Biochemist: A methionine of our target, a bacterial four helix bundle protein, lies beneath the starting nanobody's CDR3 loop.

The target is MLKSYKDLEVYKISYKTALSLHQMTLEFPKHEQYELGSQMRRAATSIPLNIVEGFGRRSSSTDFKNFLRIALGSCNEVMVLLEMIKDLGYLENKVFQELNETYDHLARQIYRLLESWK

The starting nanobody is EVQLVESGGGLVQAGGSLRLSCAASGFTVNYYRMGWYRQAPGKQRVVVASIYYDGSTDYPDSVKGRFTISRDNAKNTVYLQMNSLKPEDTAVYYCAKNPWIKGAEIHWGQGTQVTVSS

Co-folded model of the target and the binder:
Amino acid sequence: MLKSYKDLEVYKISYKTALSLHQMTLEFPKHEQYELGSQMRRAATSIPLNIVEGFGRRSSSTDFKNFLRIALGSCNEVMVLLEMIKDLGYLENKVFQELNETYDHLARQIYRLLESWK
Amino acid sequence: EVQLVESGGGLVQAGGSLRLSCAASGFTVNYYRMGWYRQAPGKQRVVVASIYYDGSTDYPDSVKGRFTISRDNAKNTVYLQMNSLKPEDTAVYYCAKNPWIKGAEIHWGQGTQVTVSS
């Protein structure tokens, strides 16, 4: 039985990865910190925040699922942004693959939670 | 301020073992690719172990099966367990914080000397 949003694996993964992306964006040239970096930070933090918001409303299956769908959308946004910064030359391919696989795994976990919630 | 402090080096007989420690401050080791490098006299500094964001590890063939990198997130510390040491392993060993972004700064520790006598 889940007693807190902190017991959700999707929360744990999304929180850790949001902090990592935050720290990564601080390594950008200053202009990108305020451009692509800002977008990445917003998208990455949106994931755990929407999971928490939905969890707080989980007595309504519709509400929880809607917030999980928003979190999924933010995962896709992060993956597009990661590919953009790779293509712009900011990430080594190995680093991109590691982060992309992390967000793909997170998205699959969120989707599984969404599909299984009654 | 990022700081990395290596310890645990010393003189050991061939076939012996040593455990190196890298105490980190100014950042969280769990959020970065951390590595151990070594530099023998007159040689280039080369990687001997990496631990990635997702916890996966990588080693060159010269040390695979003998060296193990690990981390303790509670102590913010990275370790290198070195077994079956050979005289060829004699070098200064450095802990490194690798950046996310191509061209950003690698942060190095001061190094710790490992000497393997035959």
């Amino acid at each position: 039985m889940l007693k807190s949003y902190k017991d959700l694996e999707v929360y744990k993964i999304s929180y850790k990865t949001a902090l990592s992306l935050h720290q990564m964006t601080l390594e950008f040239p200053k202009h990108e910190q305020y451009e692509l970096g800002s977008q990445m930070r917003r998208a990455a933090t949106s994931i755990p925040l929407n999971i928490v918001e939905g969890f707080g409303r989980r007595s309504s299956s519709t509400d929880f699922k809607n917030f999980l769908r928003i979190a999924l959308g933010s995962c896709n946004e992060v993956m597009v942004l990661l590919e953009m910064i790779k293509d712009l030359g900011y990430l080594e391919n190995k680093v991109f693959q590691e982060l992309n696989e992390t967000y793909d795994h997170l998205a699959r976990q969120i989707y599984r939670l969404l599909e299984s919630w009654k | 301020e990022v700081q990395l402090v290596e310890s645990g080096g010393g003189l050991v007989q061939a076939g012996g073992s040593l455990r190196l420690s890298c105490a980190a401050s100014g950042f969280t080791v769990n959020y970065y690719r951390m590595g151990w490098y070594r530099q023998a006299p007159g040689k280039q500094r080369v990687v001997v172990a990496s631990i990635y964001y997702d916890g996966s590890t990588d080693y060159p063939d010269s040390v695979k099966g003998r060296f193990t990198i690990s981390r303790d997130n509670a102590k913010n510390t990275v370790y290198l367990q070195m077994n079956s040491l050979k005289p060829e392993d004699t070098a200064v060993y450095y802990c490194a914080k690798n950046p996310w972004i191509k061209g950003a700064e690698i942060h190095w520790g001061q190094g710790t000397q490992v000497t393997v006598s035959s």

Structural biologist: Every structure and binding outcome here comes from a prediction model, without measurement. Numbering is sequential along each chain, not by an antibody scheme. Each nanobody mutant is ranked against the parent, the best design so far.

Biochemist: Are Tyr31Thr and Ile101Met harmful or helpful to the complex?

Structural biologist: Harmful, in the prediction. In the parent, CDR1's Tyr31 rests against target Lys16 and Leu19, and CDR3's Ile101 against Met24, Glu27, Phe28 and Tyr90. Either edit could disturb that largely nonpolar packing, but the mutant cannot be placed reliably.

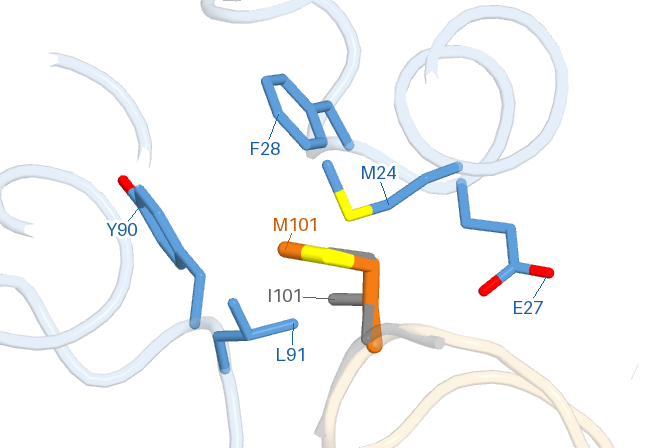
Ile101Met near target Met24, Phe28 and Tyr90, with the old side chain gray, the new one orange and target residues blue. Only one of the repeated predictions is pictured each time, with dashes for its possible hydrogen bonds; the discussion ignores those that don't recur across predictions.

Biochemist: Do Tyr53Asp and Ala104Asn improve complementarity?

Structural biologist: No, predicted binding is about unchanged. In CDR2, Asp53 gives up packing with target Lys16 and Thr17 but hydrogen-bonds to Ser20, while CDR3's Asn104 bonds to target Glu27. Polar gains may offset the missing ring. The parent stays.

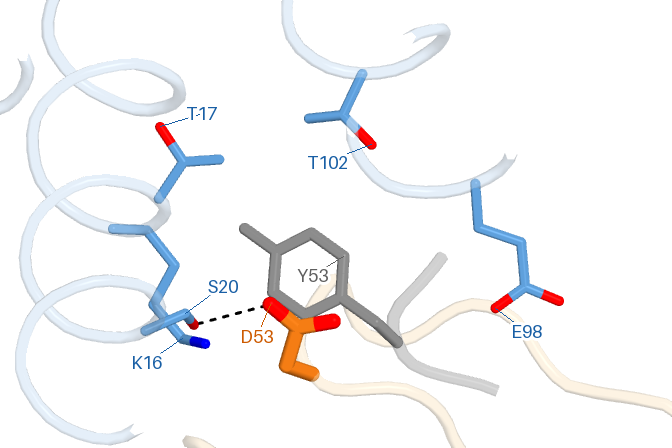
Tyr53Asp near target Lys16, Thr17 and Ser20.

Biochemist: Predict the consequence of Trp100Thr and Ala104Arg for target engagement.

Structural biologist: Probably much weaker engagement. CDR3's Trp100 covers target Met24, Val95 and Leu99, a hydrophobic patch that threonine may be too small to fill. No dependable complex emerges, and arginine's share is unknown.

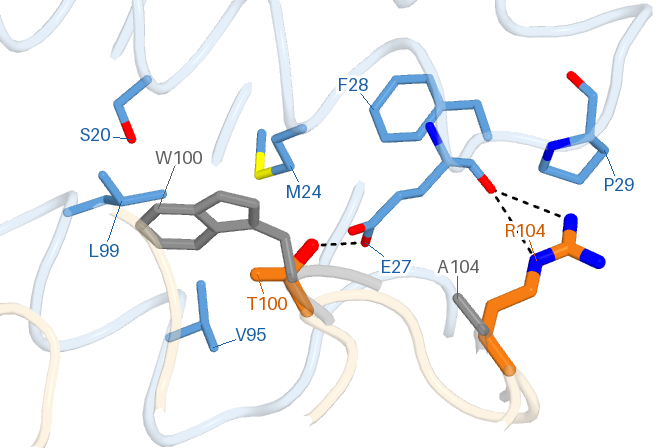
Trp100Thr and Ala104Arg near target Met24, Glu27, Val95 and Leu99.

Biochemist: Do Asp54Asn and Lys102Asn harm or help?

Structural biologist: Neither; the prediction is roughly neutral, so the parent stays. Asn54 removes a negative CDR2 charge beside target Glu98. CDR3's Asn102 keeps the backbone bond to target Tyr90 and adds a bond to Gly89. These apparent gains bring no clear benefit.

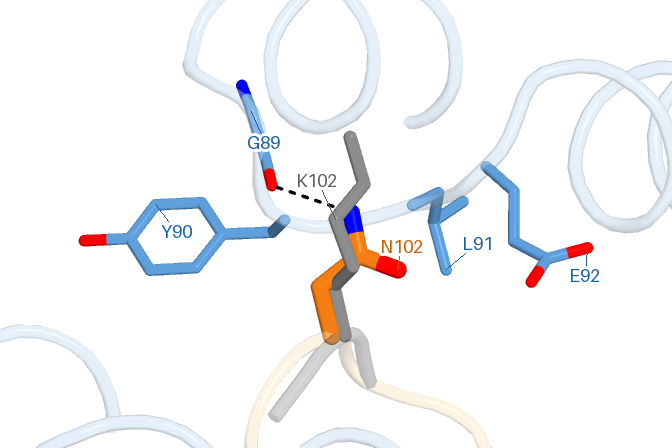
Lys102Asn near target Gly89, Tyr90, Leu91 and Glu92.

Biochemist: Do Asn30Tyr and Trp100Phe improve the fit?

Structural biologist: Yes, predicted binding improves, and this becomes the parent. CDR1's Tyr30 replaces a hydrogen bond to target Lys16 with packing. Phe100 retains target Met24, Glu27 and Leu99 while exchanging Val95 for Ser20. A smaller aromatic seems sufficient, though neither edit earns the credit alone.

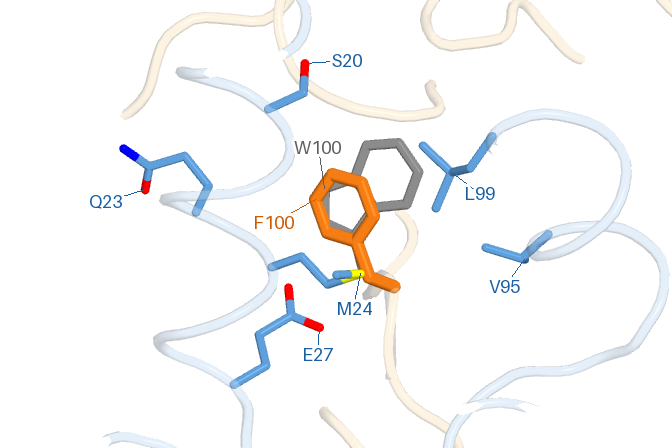
Trp100Phe near target Ser20, Met24, Glu27 and Leu99.

Biochemist: What should Tyr53Trp and Pro99Asn do to engagement?

Structural biologist: Probably weaken it greatly. This parent's Tyr53 lies against target Val95, Glu98 and Leu99, while CDR3's Pro99 only grazes Glu27. Tryptophan might crowd the site, or losing proline might loosen the loop; there is no trustworthy arrangement to inspect.

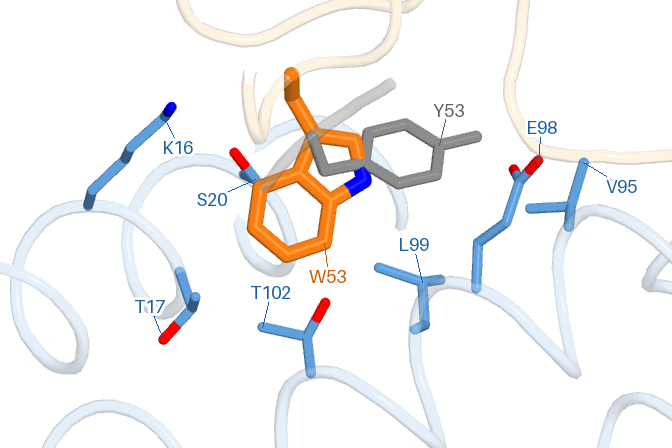
Tyr53Trp near target Lys16, Val95, Glu98 and Leu99.

Biochemist: Are Tyr32Phe and Phe100Val harmful or helpful?

Structural biologist: Very harmful, as modelled, with the nanobody's placement uncertain. Phe32 in CDR1 lacks the hydroxyl for bonding to target Gln23, and Val100 offers less surface to Met24 and Leu99. Either loss could matter.

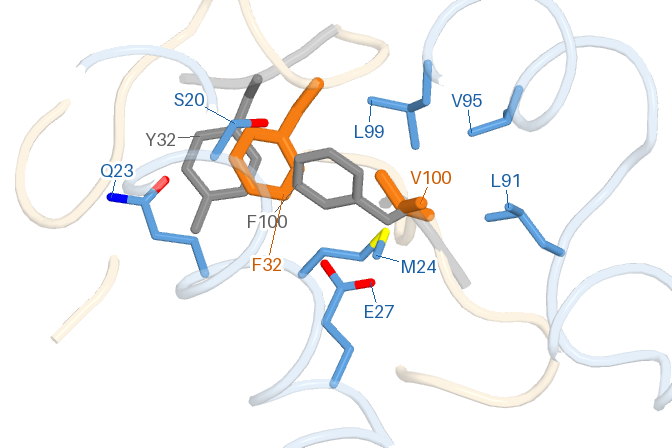
Phe100Val and Tyr32Phe near target Gln23, Met24 and Leu99.

Biochemist: Does Phe100Val with Pro99Val improve complementarity?

Structural biologist: No, predicted binding worsens. Val99 meets target Glu27, and Val100 reaches Leu91 and Val95 but loses Ser20 and Leu99. The binder's Tyr52 also leaves target Lys94 and Glu98, suggesting a cost that spreads into CDR2.

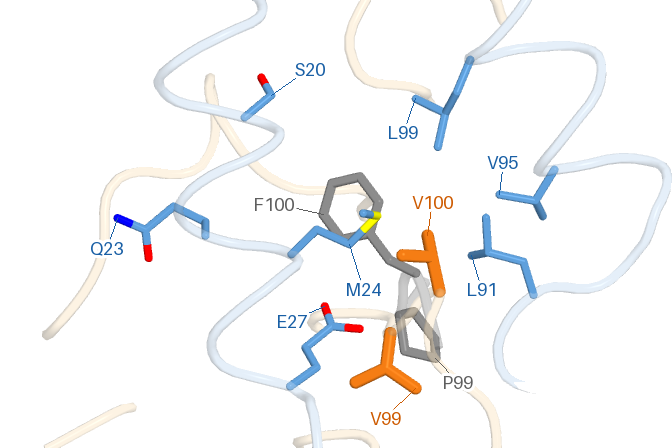
Phe100Val and Pro99Val near target Met24, Glu27, Leu91 and Val95.

Biochemist: Predict the consequence of Tyr30Asn and Tyr32His.

Structural biologist: Probably stronger engagement, and both carry forward. Asn30 regains its hydrogen bond to target Lys16, while His32 touches Gln23 without tyrosine's bond. Elsewhere, binder Arg33 forms a salt bridge with target Glu98, and binder Tyr53 bonds to target Thr102, so the benefit may be partly indirect.

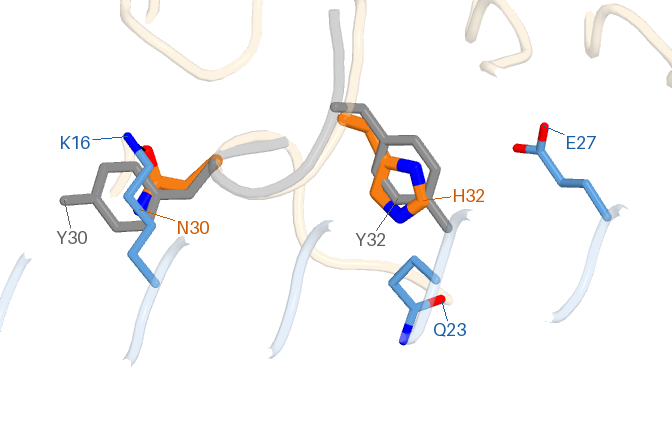
Tyr32His and Tyr30Asn near target Lys16, Gln23 and Glu27.

Biochemist: Do Tyr53Ala and Ile101Gln harm or help?

Structural biologist: They are predicted to do great harm. Alanine removes the ring lying against target Leu99 and Thr102, and glutamine brings a polar amide to the position facing Met24 and Phe28. Both are plausible costs, but no reliable structure distinguishes them.

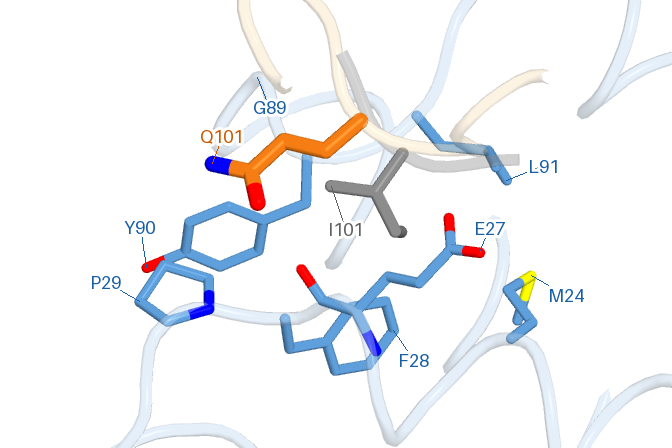
Ile101Gln near target Met24, Phe28 and Tyr90.

Biochemist: Do Asn30Tyr and Tyr53Arg improve the interface?

Structural biologist: No, computed binding worsens. Arg53 pairs with target Glu98 but abandons Leu99 and Thr102. Binder Arg33 loses its own bridge to Glu98, and Tyr30 lacks the bond to target Lys16. The new charge pair apparently cannot cover those losses.

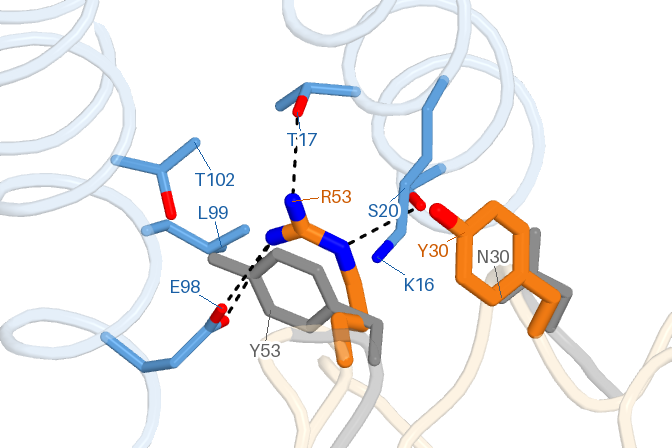
Tyr53Arg and Asn30Tyr near target Lys16, Ser20, Glu98 and Thr102.

Biochemist: What do you expect from Asn30Gly and Pro99Asn?

Structural biologist: Probably weaker engagement. Glycine forfeits the bond to target Lys16, and binder Arg33 loses its salt bridge. Asn99, like proline, scarcely reaches target Glu27. Both edits may also make their loops floppier and costlier to order.

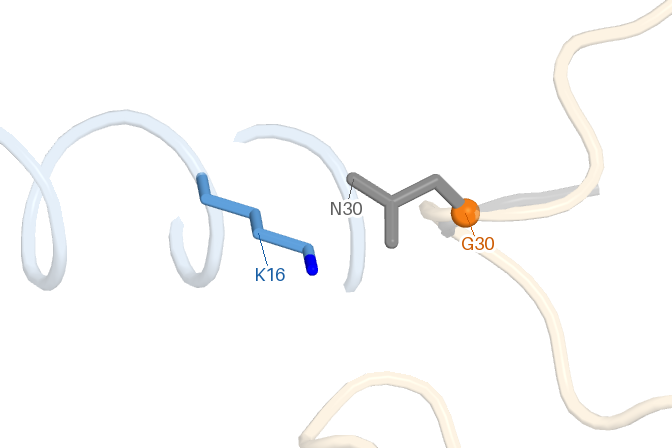
Asn30Gly near target Lys16.

Biochemist: Are Tyr31Ser and Phe100Lys harmful or helpful?

Structural biologist: Harmful, by prediction. Ser31 makes no consistent contact, and Lys100 loses target Leu99 while bringing charge to a greasy patch, probably a poor match. The nanobody shifts, losing its Asn30 bond to target Lys16 and its His32 contact with Gln23.

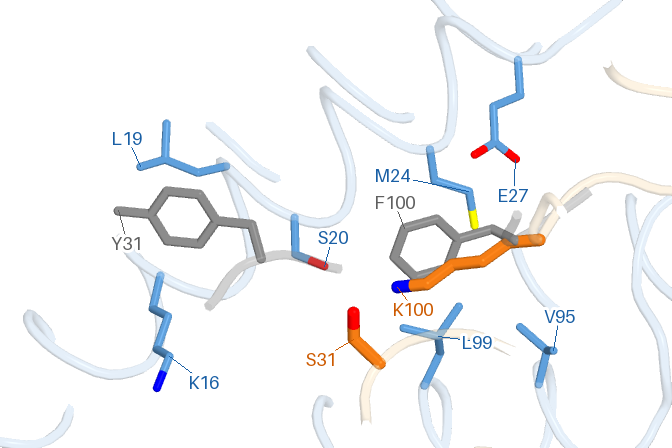
Phe100Lys and Tyr31Ser near target Lys16, Leu19, Met24 and Leu99.

Biochemist: Do Arg33Ile and Asp54Asn improve complementarity?

Structural biologist: Yes, predicted binding improves greatly, giving a new parent. CDR1's Ile33 keeps the contact with target Val95, while binder Asn54 and Ser56 gain hydrogen bonds to target Glu98. Salt bridges to target Glu98 and Lys94 disappear, so neutral partners may suit this area. Asp54Asn also appears in the neutral mutant with Lys102Asn, so I cannot credit it alone.

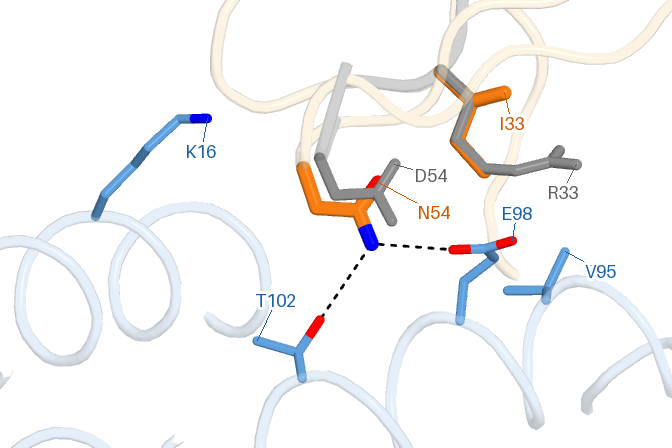
Asp54Asn and Arg33Ile near target Val95 and Glu98.

Biochemist: Predict the consequence of Lys102Ala and Ala104His.

Structural biologist: Probably much weaker engagement. Ala102 preserves the contacts with target Tyr90 and Glu92, and His104 adds a bond to Glu27, so the local contacts don't explain it. The cost may be nearby: binder Phe100 loses target Val95, and binder Ile101 loses target Met24.

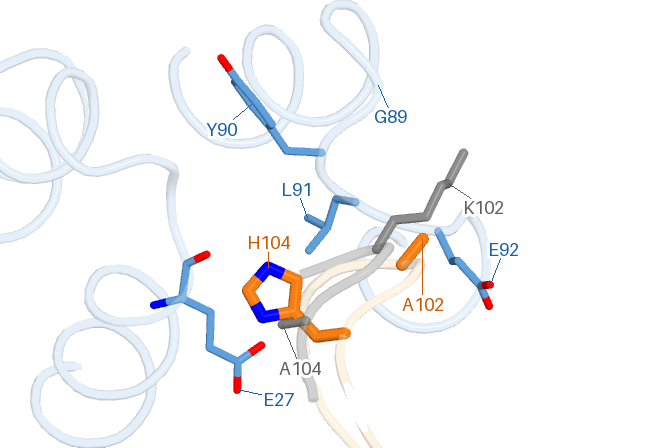
Lys102Ala and Ala104His near target Glu27, Tyr90 and Glu92.

Biochemist: Do Phe100Leu and Ile101Asn harm or help?

Structural biologist: The expected harm is large, and no convincing complex forms in the model. Losing a ring and making its neighbor polar plausibly undermines CDR3's cover of target Met24, Phe28 and Leu99.

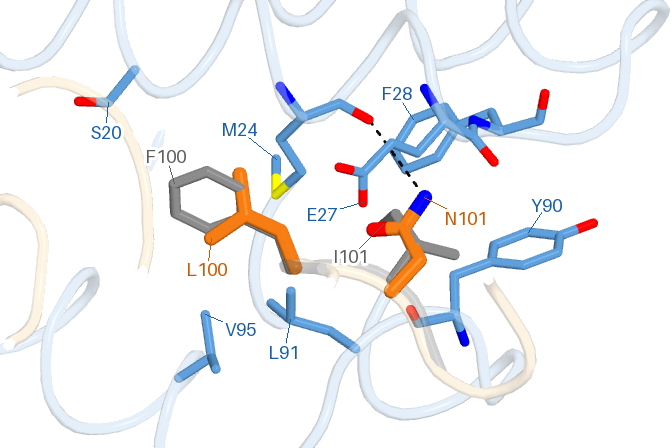
Phe100Leu and Ile101Asn near target Met24, Phe28, Tyr90 and Val95.

Biochemist: Do Ser56His and Ile101Tyr improve the fit?

Structural biologist: No, modelled binding is about the same, and the parent stays. CDR2's His56 still bonds to target Glu98. Tyr101 trades target Met24 for Pro29 while keeping Glu27, Phe28 and Tyr90, suggesting room for a ring there.

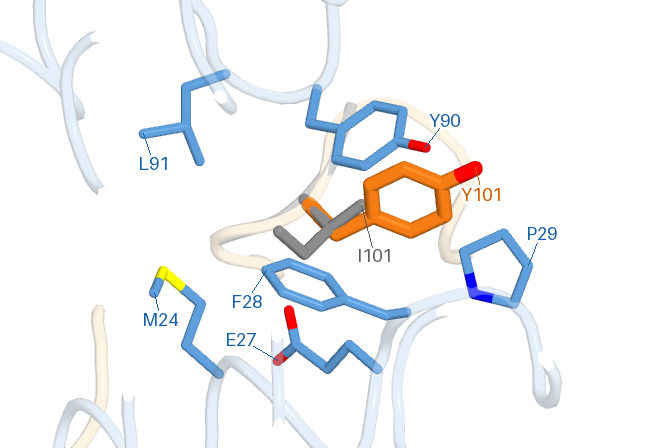
Ile101Tyr near target Met24, Phe28, Pro29 and Tyr90.

Biochemist: What should His32Asp and Pro99Asn do to engagement?

Structural biologist: Probably weaken it greatly. Asp32 gains a hydrogen bond to target Gln23 and Asn99 leans on Glu27, but binder Tyr31 loses its bond to target Ser20, and binder Tyr53 its bonds to the target backbone at Glu98 and Leu99. Local gains may come at the expense of overall seating.

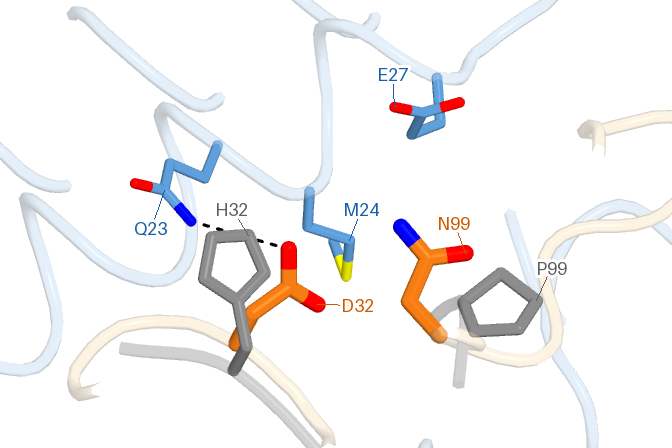
Pro99Asn and His32Asp near target Gln23, Met24 and Glu27.

Biochemist: Which variant ranks highest overall?

Structural biologist: The one carrying Tyr32His, Arg33Ile, Asp54Asn and Trp100Phe, predicted to bind far better than the start, with a confidently modelled interface.

Its sequence is EVQLVESGGGLVQAGGSLRLSCAASGFTVNYHIMGWYRQAPGKQRVVVASIYYNGSTDYPDSVKGRFTISRDNAKNTVYLQMNSLKPEDTAVYYCAKNPFIKGAEIHWGQGTQVTVSS

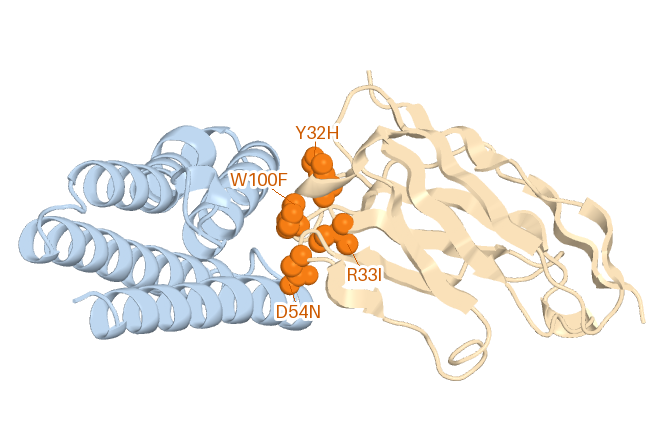
The whole final complex, with the target pale blue, the binder pale orange and side chains that differ from the start as orange spheres.

Biochemist: So what does this target want from a binder?

Structural biologist: The predictions favor a hydrophobic CDR3 tip: an aromatic at 100 over target Met24, Val95 and Leu99, and isoleucine or tyrosine at 101 against Phe28 and Tyr90. The loop's backbone bonds to target Glu27 and Tyr90.

In CDR1, they favor Asn30 bonding to target Lys16, Tyr31 covering Lys16 and Leu19, His32 against Gln23, and nonpolar Ile33 on Val95. In CDR2, they favor Tyr53 spanning target Ser20, Leu99 and Thr102, with neutral hydrogen-bond donors at 54 and 56 facing Glu98.

Because the edits come in pairs, individual preferences are inferences. Still, the predictions argue against small or charged residues at binder position 100, polar amides at 101, shrinking Tyr31 or replacing Pro99, and against gaining a polar contact at the cost of hydrophobic packing.